Interviewer: The target is a DUF1841 domain-containing protein from Paraburkholderia: MVTSTEAQLSDRREFYDRQKESQDKTCIMEKYTPGCAPAPGSWLELDEQERISLVETYHRVARIKLPNVTAHAAFHVIVENQIALNLEPVVRAMHRLRNQGLSRHDAIHAISSVVAEHLFDILKTDQNENPEASQASYYAAVERLTAAHWHKGEH

The starting minibinder is: MKRDEAKEKLLKLIKFIYSFGGKIFYKAGYNKFKEMISKLSEEEKEMIKELLKEMKEEFSKNQ

Predicted complex (target, then binder):
């Protein structure tokens, strides 16, 4: 017989109560780390503010100082959403960058940089592309990503 | 007052960036994205452009 059965039952009751409270709030007990892809179904069931909060919490706990942690987290969420939705160019880029030696976190940043540049291009006053051309341009930029370009940025 | 305005603009920028979360780059999001852009003032568009430049630099430095 396990000599700590009563203590184990008490721990399980406390764990159950905390888990139930987290489910009522829909986000508090789940943790995000950029090093491990979240399960796609679980990730996509969160609302978007919960996703941003999870990423913000990671950066605060890791003591990563950022000028605007919320904006930084939003880019993580964009990339993680695209992976969870199985957007093939992004999934291929993640796989390629990881095989080329980037950490998953660095690969997220590399893809995020493409997102940022694409957004910037759309906001230019002379950007009048149709939806298909805009999407193809983003996908092409993602497909061009390599670790060699990222390492040239003096990591 | 200016700080309250800056906070509101930051929240708008976050909402704008957030709307990319798979919708704009996943098949049918472009028209929704253009709609959101049309609701931005020229000042807000410039603030977003400046933020995007800063974010790109941040991603390359903060590994």
């Amino acid at each position: 017989m396990v000599t700590s059965t009563e203590a184990q039952l008490s721990d399980r009751r406390e764990f159950y109560d905390r888990q139930k409270e987290s489910q009522d709030k829909t986000c508090i007990m789940e943790k995000y780390t950029p090093g491990c892809a979240p399960a796609p179904g679980s990730w996509l069931e969160l609302d978007e503010q919960e996703r941003i909060s999870l990423v913000e919490t990671y950066h605060r706990v890791a003591r990563i100082k950022l000028p605007n942690v919320t904006a930084h987290a939003a880019f993580h969420v964009i990339v993680e959403n695209q992976i969870a939705l199985n957007l093939e160019p992004v999934v291929r880029a993640m796989h390629r960058l990881r095989n080329q030696g980037l950490s998953r976190h660095d690969a997220i940043h590399a893809i995020s940089s493409v997102v940022a540049e694409h957004l910037f291009d759309i906001l230019k006053t002379d950007q009048n592309e149709n939806p298909e051309a805009s999407q193809a341009s983003y996908y092409a930029a993602v497909e061009r990503l390599t670790a060699a370009h990222w390492h040239k940025g003096e990591h | 007052m200016k700080r309250d305005e800056a906070k509101e603009k930051l929240l708008k920028l976050i909402k704008f960036i957030y709307s990319f979360g798979g919708k704009i780059f996943y098949k049918a999001g472009y028209n929704k994205f253009k709609e959101m852009i049309s609701k931005l003032s020229e000042e807000e568009k410039e603030m977003i452009k400046e933020l995007l430049k800063e974010m790109k630099e941040e991603f390359s430095k903060n590994q």

Designer: Every structure and outcome here is a computational prediction, with no assay behind it.

Interviewer: Binder L52 rests against target A116, L119 and F120, and binder E58 against target L66 and H72. How does predicted binding shift, if at all, with L52Y and E58K?

Designer: It shifts sharply downward, so the start remains the parent sequence. Y52 keeps only F120, K58 keeps only L66, and binder K56 loses its salt bridge to target E117. Tyrosine may fit poorly in leucine's hydrophobic site, though the charge reversal could also contribute.

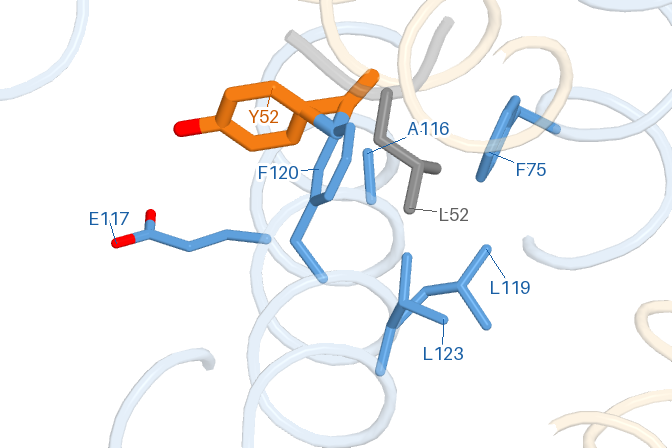
L52Y near target A116, L119 and F120, with the old side chain gray, the new one orange and target residues blue. Only one of the repeated predictions is pictured each time, with dashes for its possible hydrogen bonds; a bond that most other predictions lack is treated as absent in the text.

Interviewer: Binder F20 touches target L119, and binder F25 target H118 and Y138. Binder Y30 meets target P131 and S134 and hydrogen-bonds to the E129 backbone. Do F20Q, F25D and Y30F improve predicted recognition?

Designer: No, it is essentially unaffected, and the parent sequence stays. Q20 and D25 have no stable contacts, while F30 lies against target I122, E129, N130, P131 and S134. That broader packing may offset the losses.

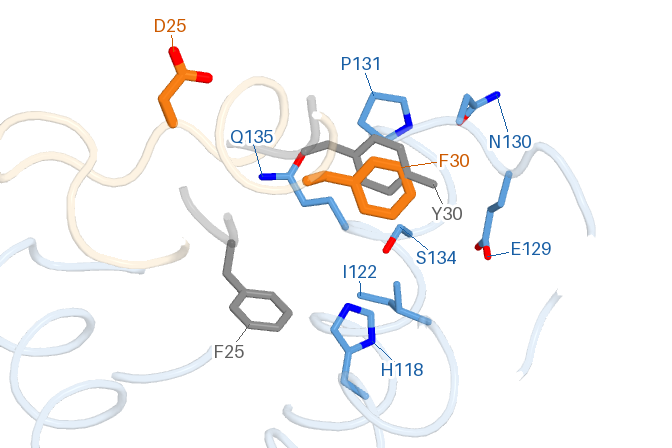
Y30F and F25D near target H118, I122, P131 and S134.

Interviewer: Binder Y18, in helix 1, leans on target E48 and I52. Would Y18A be preferred over the parent sequence?

Designer: Yes, it is predicted to bind better and is carried forward. The A18 backbone hydrogen-bonds to target N81, binder K15 reaches target I52, and binder K45 forms a salt bridge with target D126. Removing the bulky ring probably lets the helix seat more comfortably.

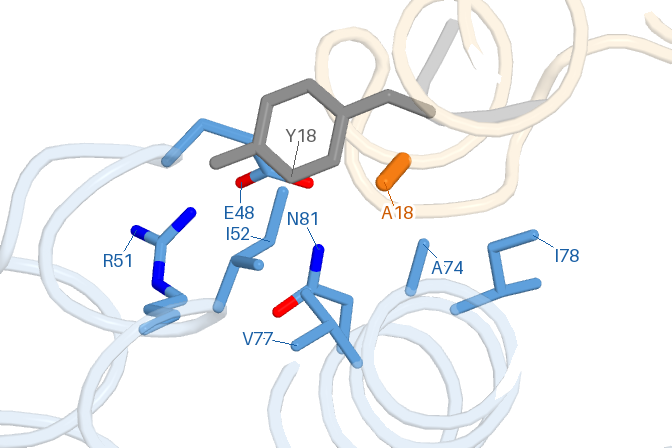
Y18A near target E48, I52 and N81.

Interviewer: What is the expected outcome of L52A, at the helix 3 leucine touching target A116, L119 and F120?

Designer: Probably diminished binding, so leucine stays. Of those three partners, A52 reaches only F120. This single edit suggests that leucine's longer, branched side chain is useful for covering the hydrophobic patch.

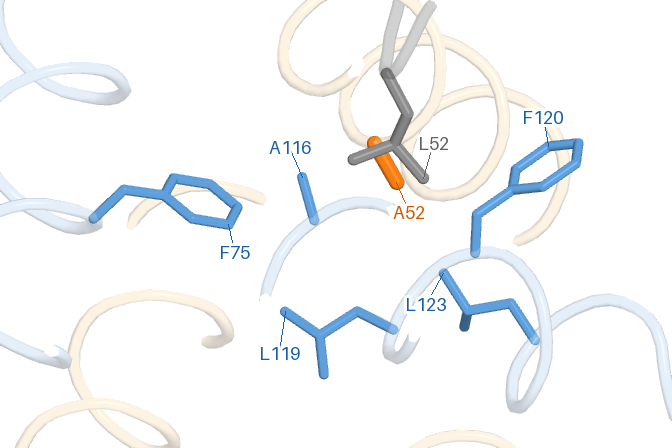
L52A near target A116, L119 and F120.

Interviewer: Binder I14 contacts target A74 and F75, and binder Y26, in a loop, contacts target Q135. True or false: I14L with Y26K would boost predicted affinity.

Designer: True, predicted affinity goes up, and both edits join the parent sequence. L14 adds target A71 and I78, while K26 only grazes target P131. Leucine's branching may suit this nonpolar surface better, but neither edit is tested alone.

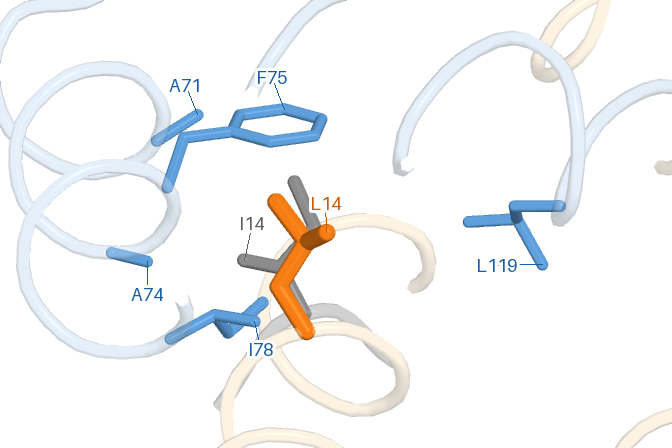
I14L near target A71, A74, F75 and I78.

Interviewer: Binder K15 touches target E48 and I52 and hydrogen-bonds to Q49. Binder F25 meets target H118, S134, Q135 and Y138, and binder F33 meets target L119 and I122. Does the K15N, F25L, F33D variant lose predicted affinity?

Designer: Yes, the predicted loss is large, and the edits are dropped. N15 only brushes its former partners, L25 moves to target Y139, and D33 has no lasting contact. Aspartate beside hydrophobic residues may be costly, as may losing a positive charge near target E48.

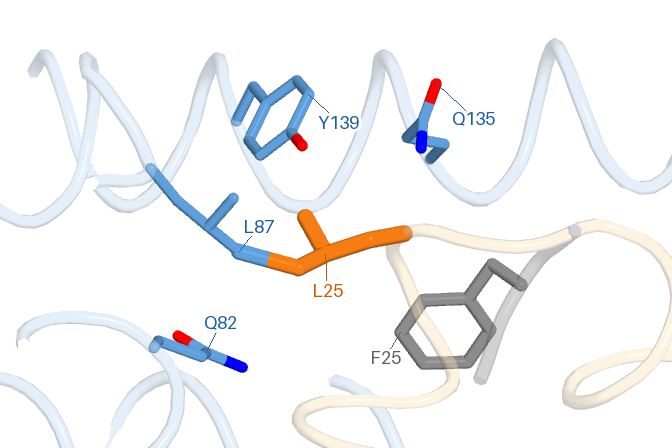
F25L near target Q135 and Y139, with the old binder laid onto the new pose.

Interviewer: Binder K7 skims the target loop at P67 and N68. Does K7E shift predicted binding?

Designer: It doesn't shift appreciably, so the parent sequence stands. E7 just reaches N68. With so little contact, the charge here probably matters little.

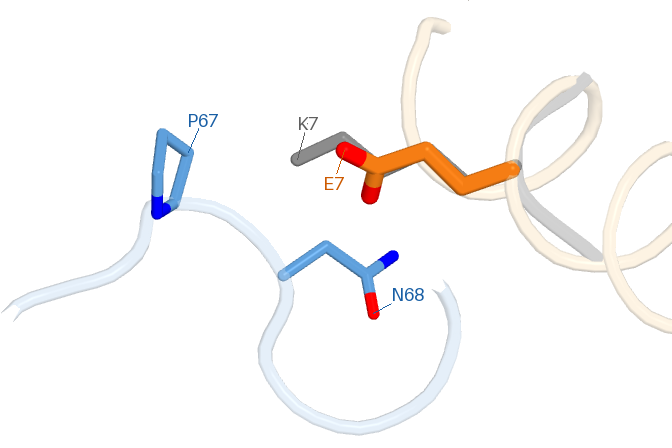
K7E near target P67 and N68.

Interviewer: A helical turn from that lightly engaged K7, binder L11 touches target T70. Do K7F and L11K confer improved recognition?

Designer: No, predicted recognition is about the same, and neither is kept. Both new side chains meet target N68 and A71, and K11 retains T70, but binder K15 loses its hydrogen bond to target Q49. The gains and loss may cancel.

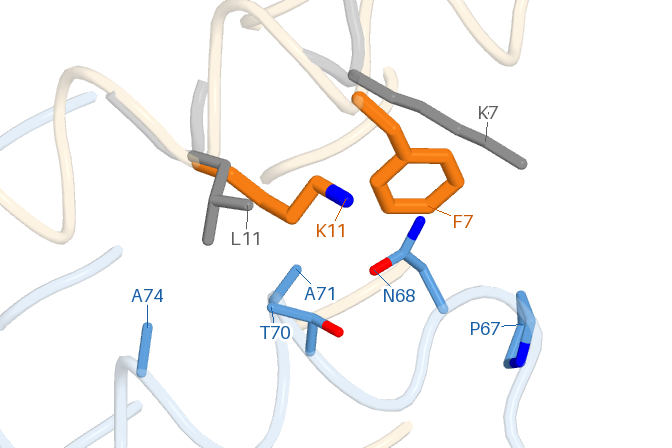
L11K and K7F near target N68, T70 and A71.

Interviewer: Binder L10 grazes target L119, binder I48 touches target L123, and binder L52 covers target A116, L119 and F120. Would the L10I, I48F, L52V variant be preferred?

Designer: No, the parent sequence is predicted to bind far better and stays. I10 makes no stable contact, F48 keeps L123, and V52 adds L123 to leucine's partners. These contacts don't explain so large a drop. Binder L14 also loses target I78, so the helices may sit differently.

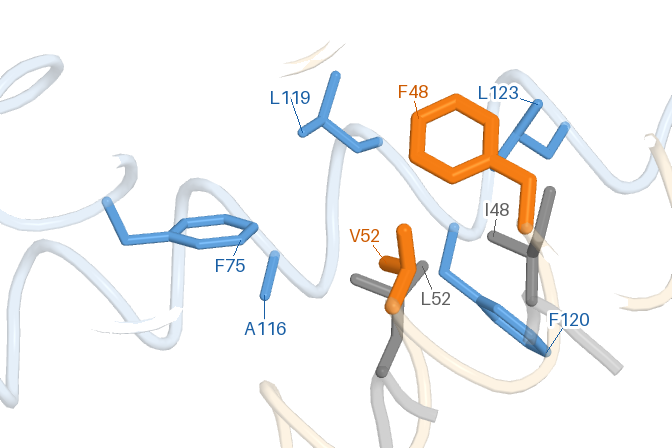
L52V and I48F near target A116, L119, F120 and L123.

Interviewer: Binder L14 sits among target A71, A74, F75 and I78, while binder L40, in a loop, brushes target L123. What is expected from L14F with L40R?

Designer: Probably much weaker binding, so both are discarded. F14 retains only F75, R40 has no persistent contact, and binder I17 loses target I78. The ring may be too bulky here, although arginine's effect can't be separated.

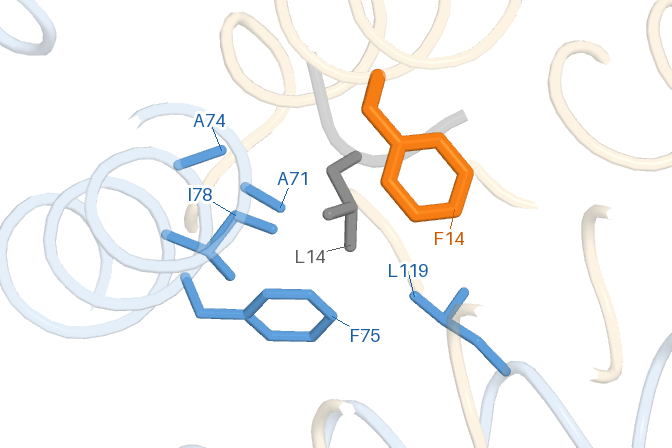
L14F near target A71, A74, F75 and I78.

Interviewer: Binder I48, in helix 3, rests on target L123. True or false: I48V would boost predicted affinity.

Designer: False; predicted affinity stays about level, and isoleucine remains. V48 still reaches L123, so a slightly smaller hydrophobic side chain seems sufficient.

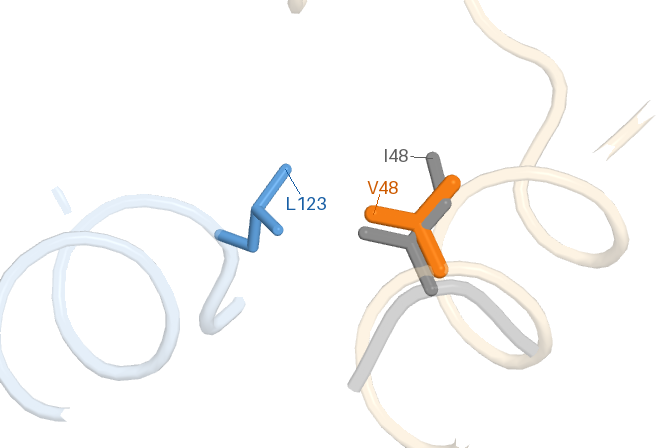
I48V beside target L123.

Interviewer: The binder's S19 backbone hydrogen-bonds to target E48. Binder M55 touches target A71, H72 and F75, and binder E58 touches target L66. Does the S19A, M55R, E58D variant lose predicted affinity?

Designer: No, predicted affinity is roughly preserved, and the parent sequence is unchanged. A19 keeps the backbone bond, R55 holds only F75, and D58 meets target L66 and P67. Arginine's long aliphatic stem may partly stand in for methionine.

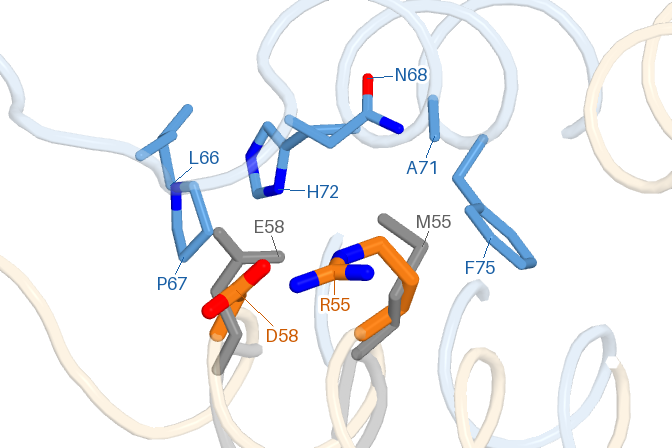
M55R and E58D near target L66, P67, H72 and F75.

Interviewer: Binder G22 skims target Q82, L87 and Y139. Binder L52 covers its hydrophobic patch, and binder F59 nestles among target H72, F75, H109, S112, S113 and W150. How does predicted binding shift with G22Q, L52M and F59N?

Designer: It shifts far downward, and none is kept. Q22 touches target L87, M52 holds only target A116, and N59 has no stable partner. Binder K56 also loses its salt bridge. Small, polar asparagine probably cannot fill the ring's pocket, but the other edits may share responsibility.

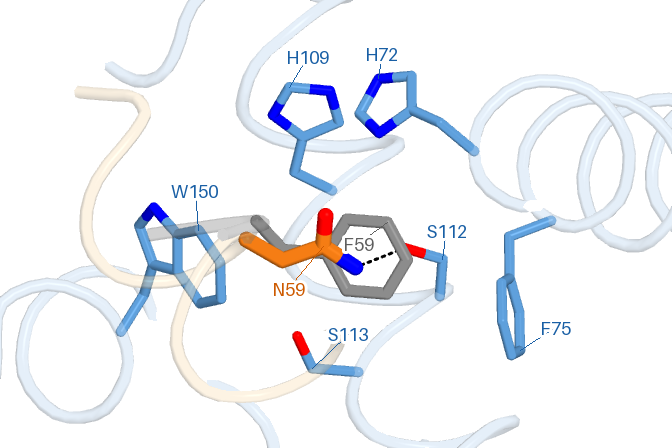
F59N near target H72, F75, H109 and W150.

Interviewer: Binder G22 has only those glancing contacts, and binder S60 touches target W150 and E154. Do G22Y and S60K improve predicted recognition?

Designer: No, it is largely unaffected, so the parent sequence stays. Y22 finds no lasting partner, and K60 lies against target W150 and G153. Both positions seem to have room for larger side chains.

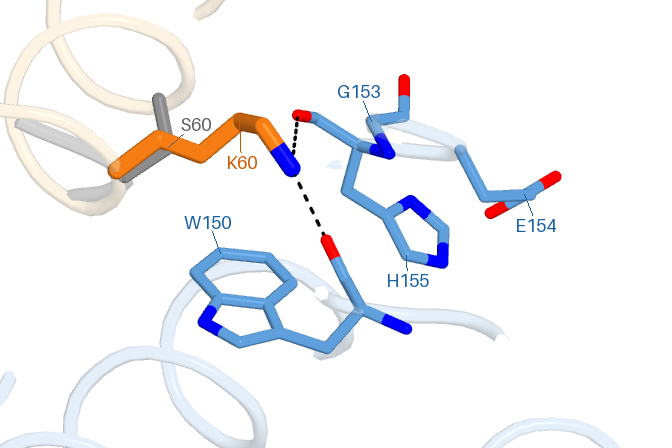
S60K near target W150, G153 and E154.

Interviewer: Binder K7 grazes target P67 and N68, binder F20 now lacks a stable contact, and binder F33, in helix 2, touches target L119 and I122. Would the K7E, F20Q, F33L variant be preferred?

Designer: Yes, it is predicted to bind better and becomes the parent sequence. E7 brushes N68, Q20 remains unengaged, and L33 only skims I122, while binder I17 gains target L119. Removing the rings may make room for I17, but the contacts don't clearly explain the gain. K7E alone is neutral, and neither other edit is isolated.

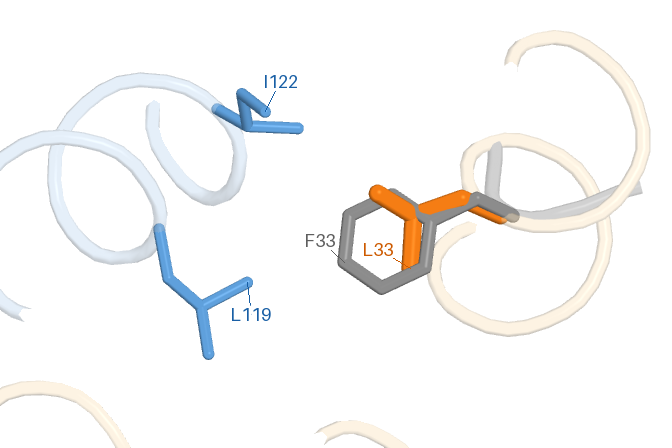
F33L near target L119 and I122.

Interviewer: Binder Y30 lies against target N130, P131 and S134. What is the expected outcome of Y30T?

Designer: Probably unchanged binding, so tyrosine stays. T30 loses N130 but keeps P131 and S134, hydrogen-bonding to the latter. That bond may compensate for the smaller surface.

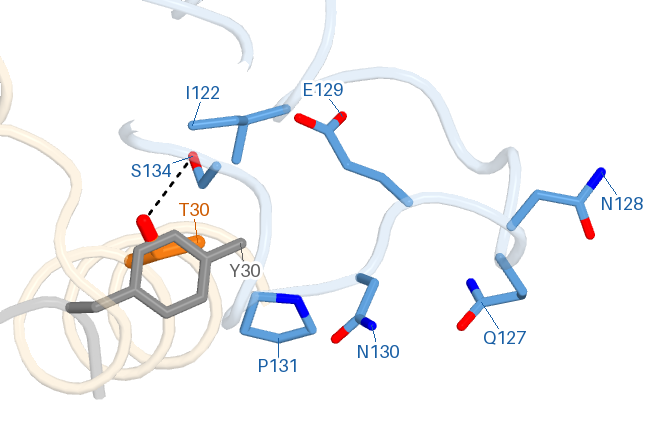
Y30T near target N130, P131 and S134.

Interviewer: Binder A18 touches target I78 and bonds through its backbone to target N81, while binder I48 meets target L123. True or false: A18Y with I48F would boost predicted affinity.

Designer: False; predicted affinity falls steeply, and neither is kept. F48 still meets L123, and Y18 adds target E48, I52, A74 and V77. However, binder K15 loses target E48 and I52, and binder L14 loses target I78. Tyrosine seems to displace its neighbors, consistent with Y18A, though I48F may contribute.

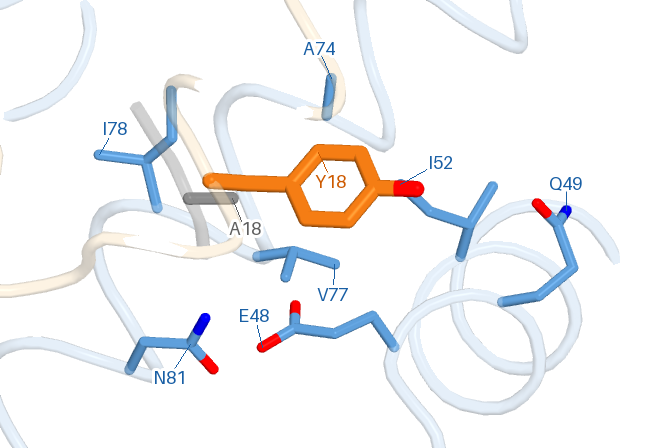
A18Y near target E48, I52, I78 and N81.

Interviewer: Which design is best overall?

Designer: The one carrying K7E, I14L, Y18A, F20Q, Y26K and F33L. It is predicted to bind far better than the start, with a confidently modelled interface: MKRDEAEEKLLKLLKFIASQGGKIFKKAGYNKLKEMISKLSEEEKEMIKELLKEMKEEFSKNQ

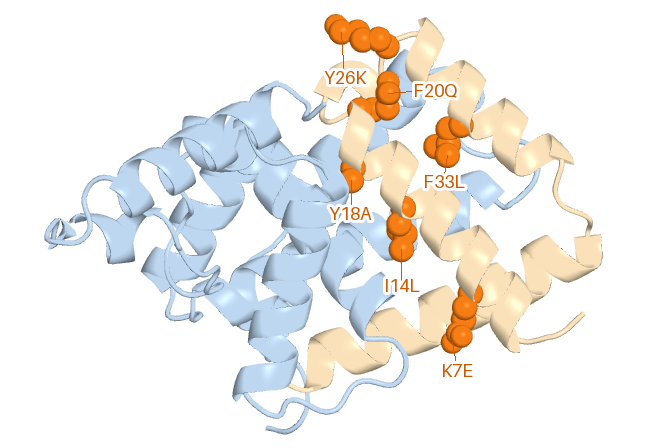
The final complex, with the target pale blue, the binder pale orange and side chains that differ from the start as orange spheres.

Interviewer: What does this target want from a binder?

Designer: The predictions favor hydrophobic side chains sized to their sites. On binder helix 1, that means leucine at 14 against target A71, A74, F75 and I78, and a small residue at 18, leaving room for binder K15 beside target E48 and I52. On helix 3, they favor leucine at 52 over target A116, L119 and F120, phenylalanine at 59 among target H72, F75, H109 and W150, and lysine at 56 paired with target E117. Single edits support the choices at 18 and 52; the others rest on contacts and combined edits.

Binder positions 7 and 30 tolerate varied chemistry, and 48 accepts valine. The predictions argue against tyrosine at 18 and shrinking L52, and less certainly against other replacements at 52, phenylalanine at 14 or 48, aspartate at 33 and asparagine at 59. A side chain that touches more of the target can still lower predicted binding if its neighbors lose their hold.